Engineer: A loop methionine stands out at this site on the bacterial CRISPR-associated protein Csx3. The target sequence is: MSIDEGHVISWNISAYEKFTLCNFSIASTGGLLEPHSINRAKLPEGLEMSKGLILSGRGPIWLYGYLVHLSHTFAWIALYDPRLGGAVVIERHVKNAPNLGEIIKLPEYPEVT

The starting design, a 70-residue helical minibinder, is: QEESEAERTRRKIRSLEKIMAEIAEDIKEVIARIAANDGDDDELARLIQELIDALYWYSYYANYYLRLLQ

Predicted complex (target, then binder):
């Protein structure tokens, strides 16, 4: 992970066989991102669109909508929900993708006990 | 971390070729199942919808691929 003072979002990337997990952190004070800065939100470079993409991180609803829009090229997309303990598949473009609504368990977010 | 723009483009092209090949196989499979359908209209409608969806995504990725070749 690298942080650039000119970037609004920092990314931590974990590559898996069938998907890439991208965790974001908002770099602004208090973890807040103003909507006028939306065009500065970008996906990390070097991602393989032939895999699924799983997005995780704390952020406002509109930022997730924008990030999903940017991710439209990926074979499938899932969003991590800590209350469910996994990422929910919300978009699929290939038959071999997980089903819509399927919950993908993530090794980096072990079960809380 | 300093991947050149040409290297980034080649990586995207390889990813596009992979996903397009995967969808091409999906298309071939669903066409075969349509041809094999024996009077089950509900299954046929489902297969035709599956074909329409696969054709849409193939075209989407083919368009992106074309833009990268230009």
């Amino acid at each position: 992970m690298s942080i650039d003072e000119g970037h609004v979002i920092s990314w931590n990337i974990s590559a898996y066989e069938k998907f890439t997990l991208c965790n974001f952190s908002i770099a602004s004070t208090g973890g807040l991102l103003e909507p006028h800065s939306i065009n500065r939100a970008k996906l990390p470079e070097g991602l393989e669109m032939s895999k699924g993409l799983i997005l995780s991180g704390r952020g406002p609803i509109w930022l997730y909508g924008y990030l999903v829009h940017l991710s439209h090229t990926f074979a499938w997309i899932a969003l991590y929900d800590p209350r469910l303990g996994g990422a929910v598949v919300i978009e699929r473009h290939v038959k071999n993708a997980p089903n819509l609504g399927e919950i993908i368990k993530l090794p980096e977010y072990p079960e809380v006990t | 971390q300093e991947e050149s723009e040409a290297e980034r483009t080649r990586r995207k092209i390889r990813s596009l070729e992979k996903i397009m090949a995967e969808i091409a196989e999906d298309i071939k499979e669903v066409i075969a199942r349509i041809a094999a359908n024996d009077g089950d209209d509900d299954e046929l409608a489902r297969l035709i919808q599956e074909l329409i969806d696969a054709l849409y995504w193939y075209s989407y990725y083919a368009n992106y691929y074309l833009r990268l070749l230009q």

How do they meet?

Analyst: The binder's first helix runs past that methionine, target Met49, and on to Val94 and Lys95. Its second helix lays aromatic rings against target His72, Thr73 and His93. All structures and binding outcomes here are a model's predictions, with nothing measured.

Engineer: The start is our baseline, and the first round is R11N+E50L. Binder Arg11 rests on target Gly46, and Glu50 forms a salt bridge with target Lys95. What happens?

Analyst: The pair scores far below the baseline, and the model cannot place the binder reliably. Losing the salt bridge is a plausible cause, but this round cannot separate the edits.

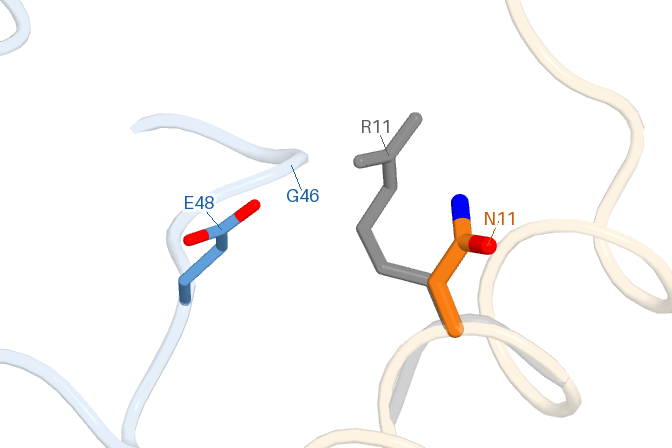
R11N near target Gly46 and Glu48, overlaid on the earlier pose, with the old side chain gray, the new one orange and target residues blue. Only one of the repeated predictions is pictured each time, with dashes for its possible hydrogen bonds; the text follows the consensus of the predictions, so the two can differ.

Engineer: What about Y61F? Binder Tyr61 leans on target Thr73 and hydrogen-bonds to His93 and the backbone of Thr73 and Phe74.

Analyst: It is far less likely to bind, by the model, and has no dependable pose. Only the hydroxyl is removed, so its hydrogen bonds probably anchor this helix.

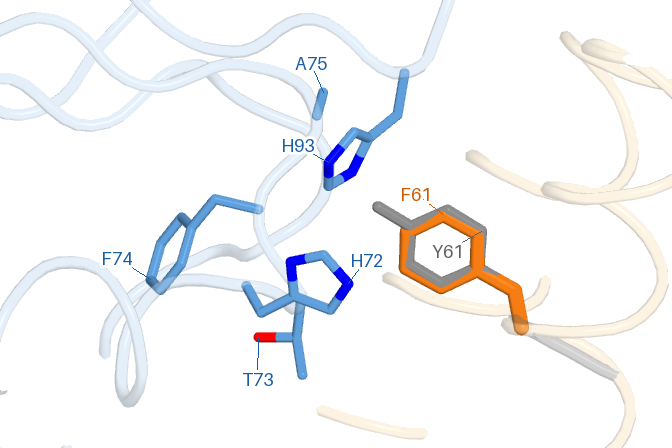
Y61F overlaid on the earlier pose, beside target Thr73, Phe74 and His93.

Engineer: Next is S15N+I23T+Y61R. Besides that tyrosine, it replaces binder Ser15, which grazes target Glu48, Met49 and Ser50, and binder Ile23, which sits against target Val94.

Analyst: It underperforms badly in silico, leaving the placement uncertain. Arginine probably cannot reproduce the tyrosine's geometry, though the other edits may contribute.

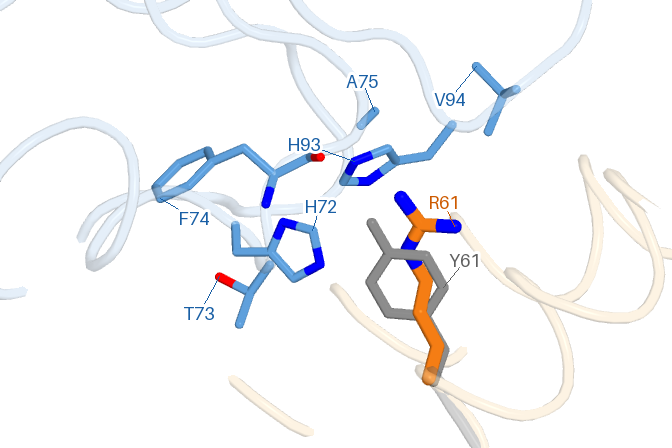
Y61R overlaid on the earlier pose, near target Thr73, Phe74 and His93.

Engineer: And Y64P? That binder tyrosine lies against target Met49 and Thr73.

Analyst: This scores below the baseline. Pro64 makes no lasting contact, although binder Glu22 gains a hydrogen bond to target Asn96. Proline likely both sacrifices packing and strains the second helix.

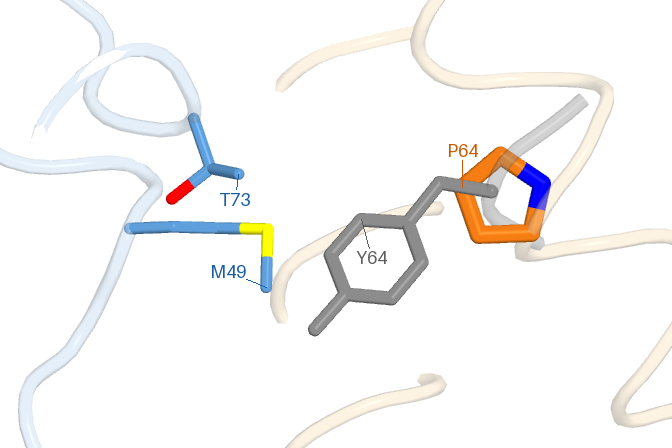
Y64P beside target Met49 and Thr73.

Engineer: W57Q replaces the binder tryptophan resting on target His72 and His93. How does it fare?

Analyst: By the model, binding becomes much less likely, and no clear pose emerges. Glutamine presumably lacks the broad, flat surface that suits those histidines.

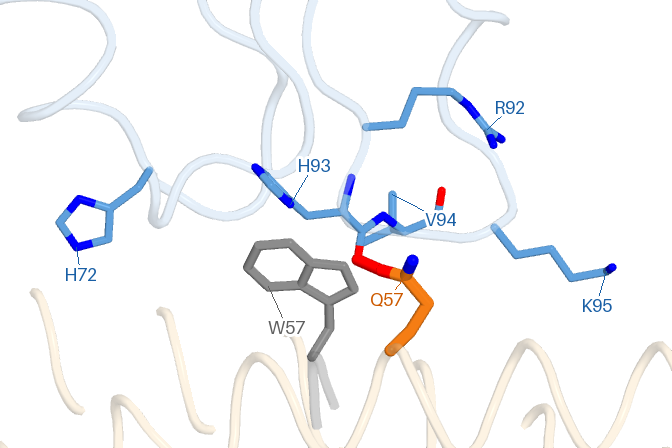
W57Q near target His72, Arg92 and His93.

Engineer: In K18R+Y60R, binder Lys18 starts against target Ser50, and binder Tyr60 against target His72 and Thr73.

Analyst: That design underperforms in silico, with no trustworthy placement. Trading a ring for a flexible, charged chain may cost packing, but neither edit is isolated.

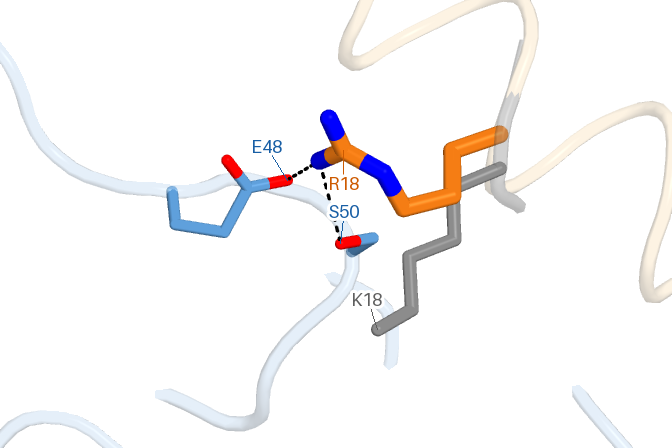
K18R near target Glu48 and Ser50.

Engineer: What does E50T do alone, at the binder's salt bridge to target Lys95?

Analyst: It scores far below the baseline, and the pose is unresolved. Threonine, like the earlier leucine, is uncharged, which suggests Lys95 needs an acidic partner here.

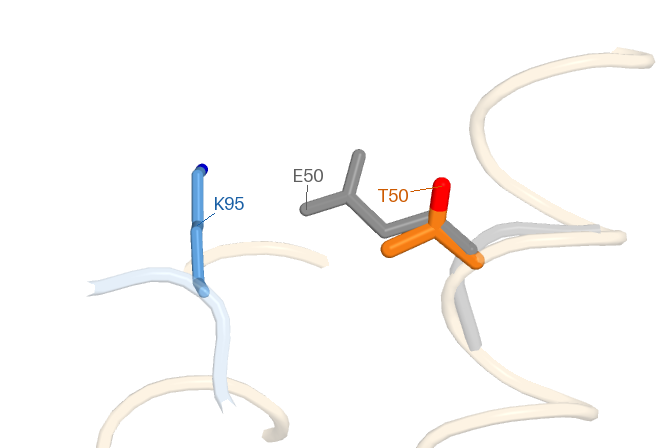
E50T overlaid on the earlier pose, opposite target Lys95.

Engineer: Then L16E, where the binder's leucine touches target Met49?

Analyst: The model finds it far less likely to bind and cannot settle on a pose. A carboxylate is probably a poor neighbor for the greasy methionine.

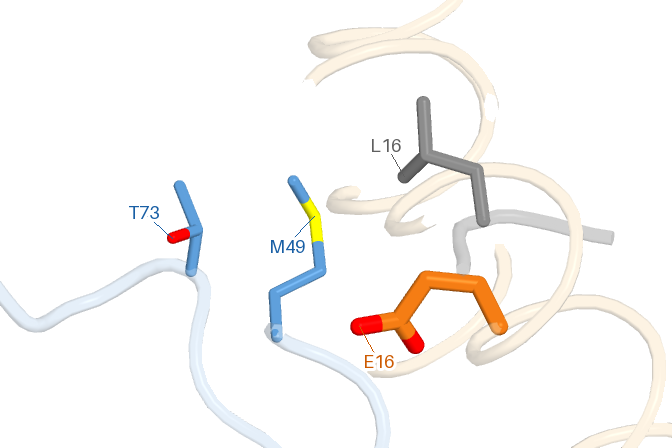
L16E overlaid on the earlier pose, beside target Met49.

Engineer: I19A changes the binder isoleucine lying among target Ser50, Ala75 and Val94.

Analyst: In silico it underperforms by a wide margin, without a reliable pose. Alanine seems too small to fill the space between those loops.

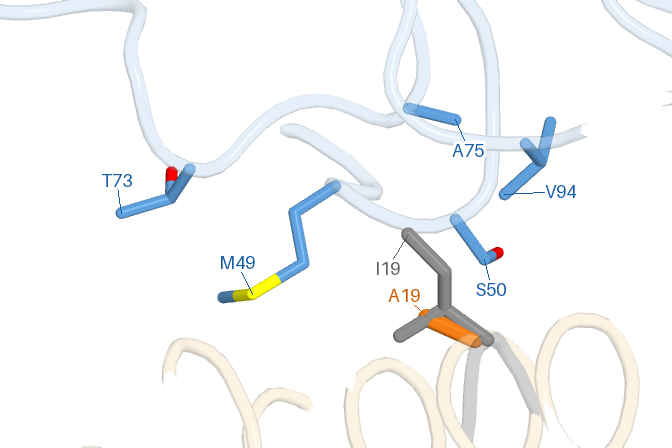
I19A overlaid on the earlier pose, among target Ser50, Ala75 and Val94.

Engineer: Y64L returns to the binder tyrosine on target Met49 and Thr73. What comes of it?

Analyst: It scores above the baseline and is carried forward. Leu64 touches only Thr73, so contacts alone don't explain the gain. Leucine favors helices, which could account for the contrast with proline.

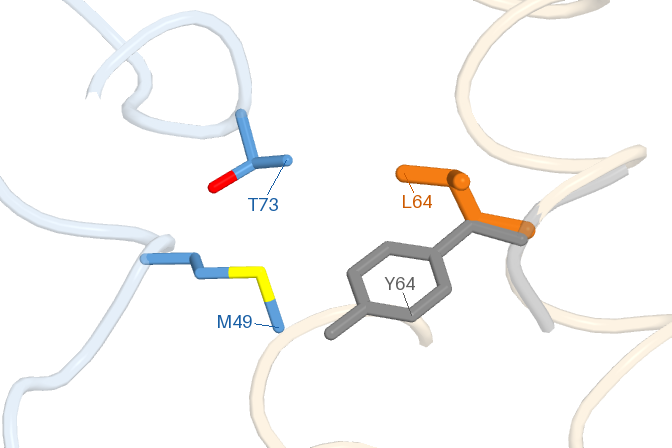
Y64L beside target Met49 and Thr73.

Engineer: On that new baseline comes K12E, reversing the charge of a binder lysine that lies along target Met49.

Analyst: The two score about level, so Lys12 stays. Glu12 still touches Met49, and binder Arg11 gains a hydrogen bond to the backbone of target Leu47. Packing by the side chain's carbons may matter more here than charge.

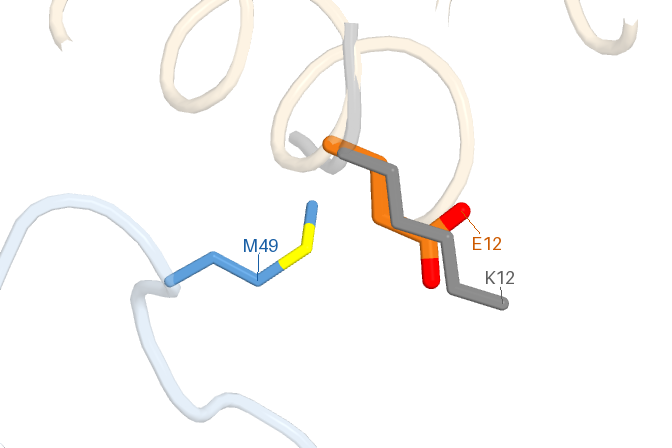
K12E beside target Met49.

Engineer: And I13M? Binder Ile13 has no consistent contact with the target.

Analyst: It scores far below the baseline, with no convincing pose. The contacts don't explain that; perhaps isoleucine supports the binder's own fold.

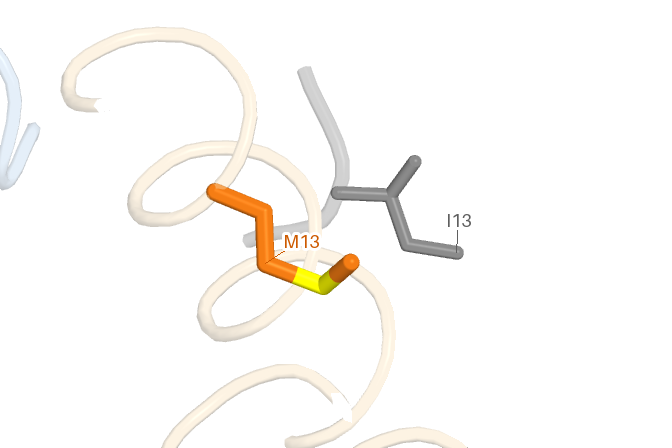
I13M overlaid on the earlier pose, with no target residue close enough to draw.

Engineer: Now I19L+Y60F. Binder Ile19 meets target Ser50, Ala75 and Val94, while binder Tyr60 meets target His72 and Thr73.

Analyst: Together they outperform the baseline in silico, and both are kept. Leu19 holds Ser50 and Ala75 but trades Val94 for Met49, and Phe60 retains both partners. Closer enclosure of the methionine may help, though either edit could be responsible.

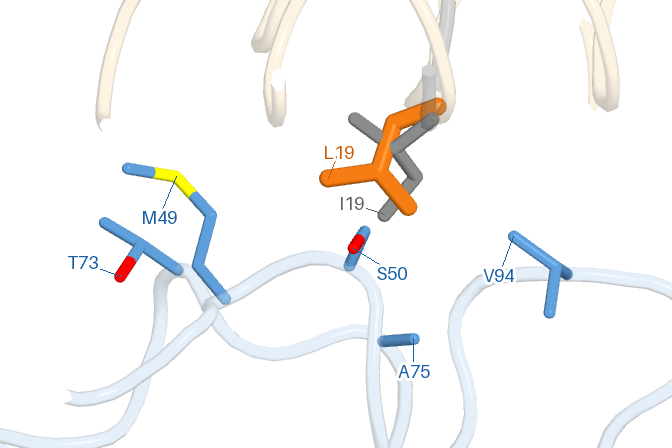
I19L among target Met49, Ser50, Ala75 and Val94.

Engineer: K12R+L19E changes two binder residues on target Met49, with Leu19 also touching Ser50 and Ala75. What is the result?

Analyst: Binding is far less likely, by the model, and the placement is unclear. I suspect the cost of burying a charge at position 19, although Arg12 is not tested alone.

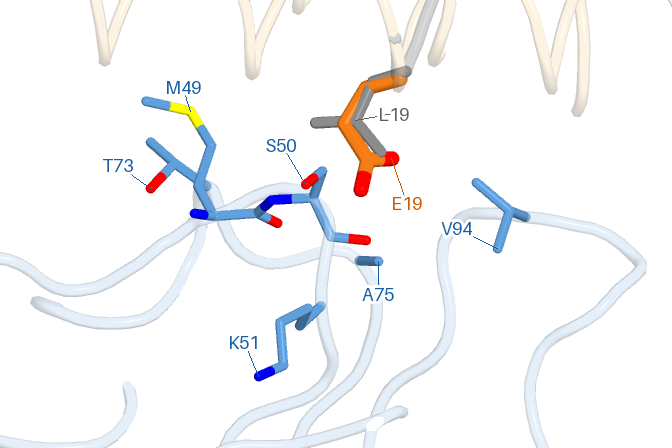
L19E overlaid on the earlier pose, among target Met49, Ser50 and Ala75.

Engineer: How about R8I+L19I+Y61F? Binder Arg8 forms a salt bridge with target Glu45, Leu19 sits as just described, and Tyr61 hydrogen-bonds to target Thr73, Phe74 and His93.

Analyst: It underperforms heavily in silico and yields no firm pose. Isoleucine served at position 19 in earlier baselines, whereas Y61F was damaging alone. The missing hydroxyl is thus the leading suspect, possibly compounded by the lost salt bridge.

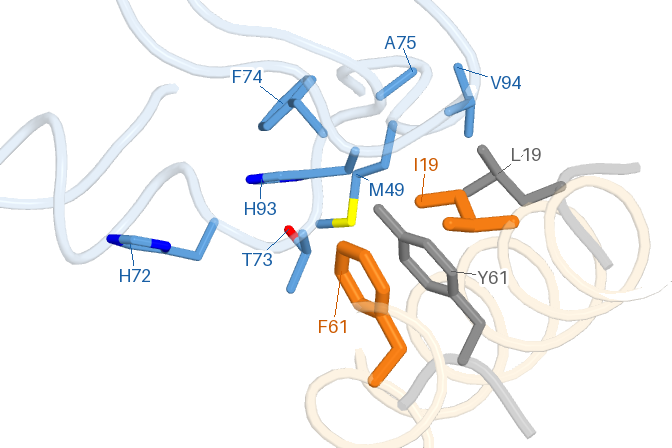
Y61F and L19I near target Met49, Thr73, Phe74 and His93.

Engineer: Next, E2H+K12M+R33D. In the binder, loop residue Glu2 has no stable contact, Lys12 touches target Met49, and Arg33 sits near the similarly positive target Lys95.

Analyst: This scores above the baseline, and all three edits are kept. His2 hydrogen-bonds to target Glu45, Met12 lies against Met49, and Asp33 makes no persistent contact. Meanwhile, binder Glu29 loses a salt bridge to Lys95, and binder Glu3 comes near the like-charged Glu45. The new bond, greasier packing and relief of repulsion at Lys95 may outweigh those costs, but no single edit can be credited.

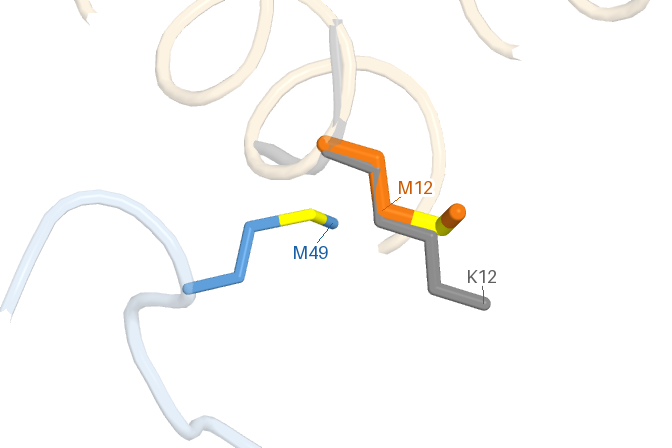
K12M beside target Met49.

Engineer: Which design comes out best overall?

Analyst: The one carrying E2H+K12M+I19L+R33D+Y60F+Y64L. It scores far above the start, with a confidently predicted interface. Its sequence is: QHESEAERTRRMIRSLEKLMAEIAEDIKEVIADIAANDGDDDELARLIQELIDALYWYSFYANLYLRLLQ

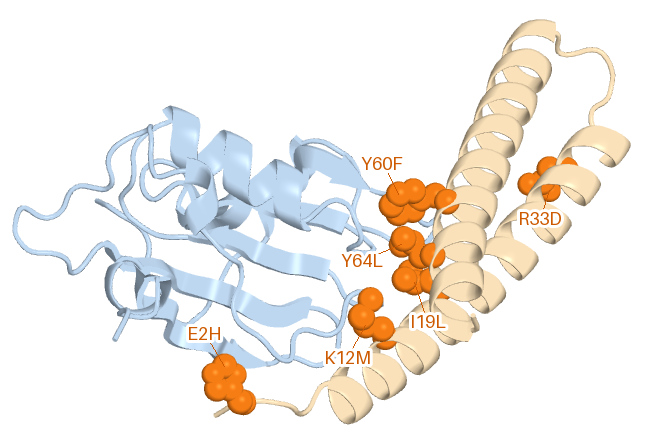
The whole final complex, with the target pale blue, the binder pale orange and side chains that differ from the start as orange spheres.

Engineer: So what does this target want from a binder?

Analyst: The predictions favor nonpolar side chains around target Met49, especially binder Leu16 and a bulky aliphatic residue at 19, with position 12 more permissive. Against target His72, Thr73 and His93, they favor the binder's aromatic trio: Trp57, a ring at 60 that needs no hydroxyl, and Tyr61 with its hydroxyl intact. Leucine suits binder position 64. Target Lys95 is best met by the binder's acidic Glu50, perhaps with no positive charge at 33.

They disfavor charge at binder position 16 and probably 19, shrinking 19 to alanine, neutralizing 50, and proline at 64. They also favor keeping binder Ile13, even though it has no steady hold on the target.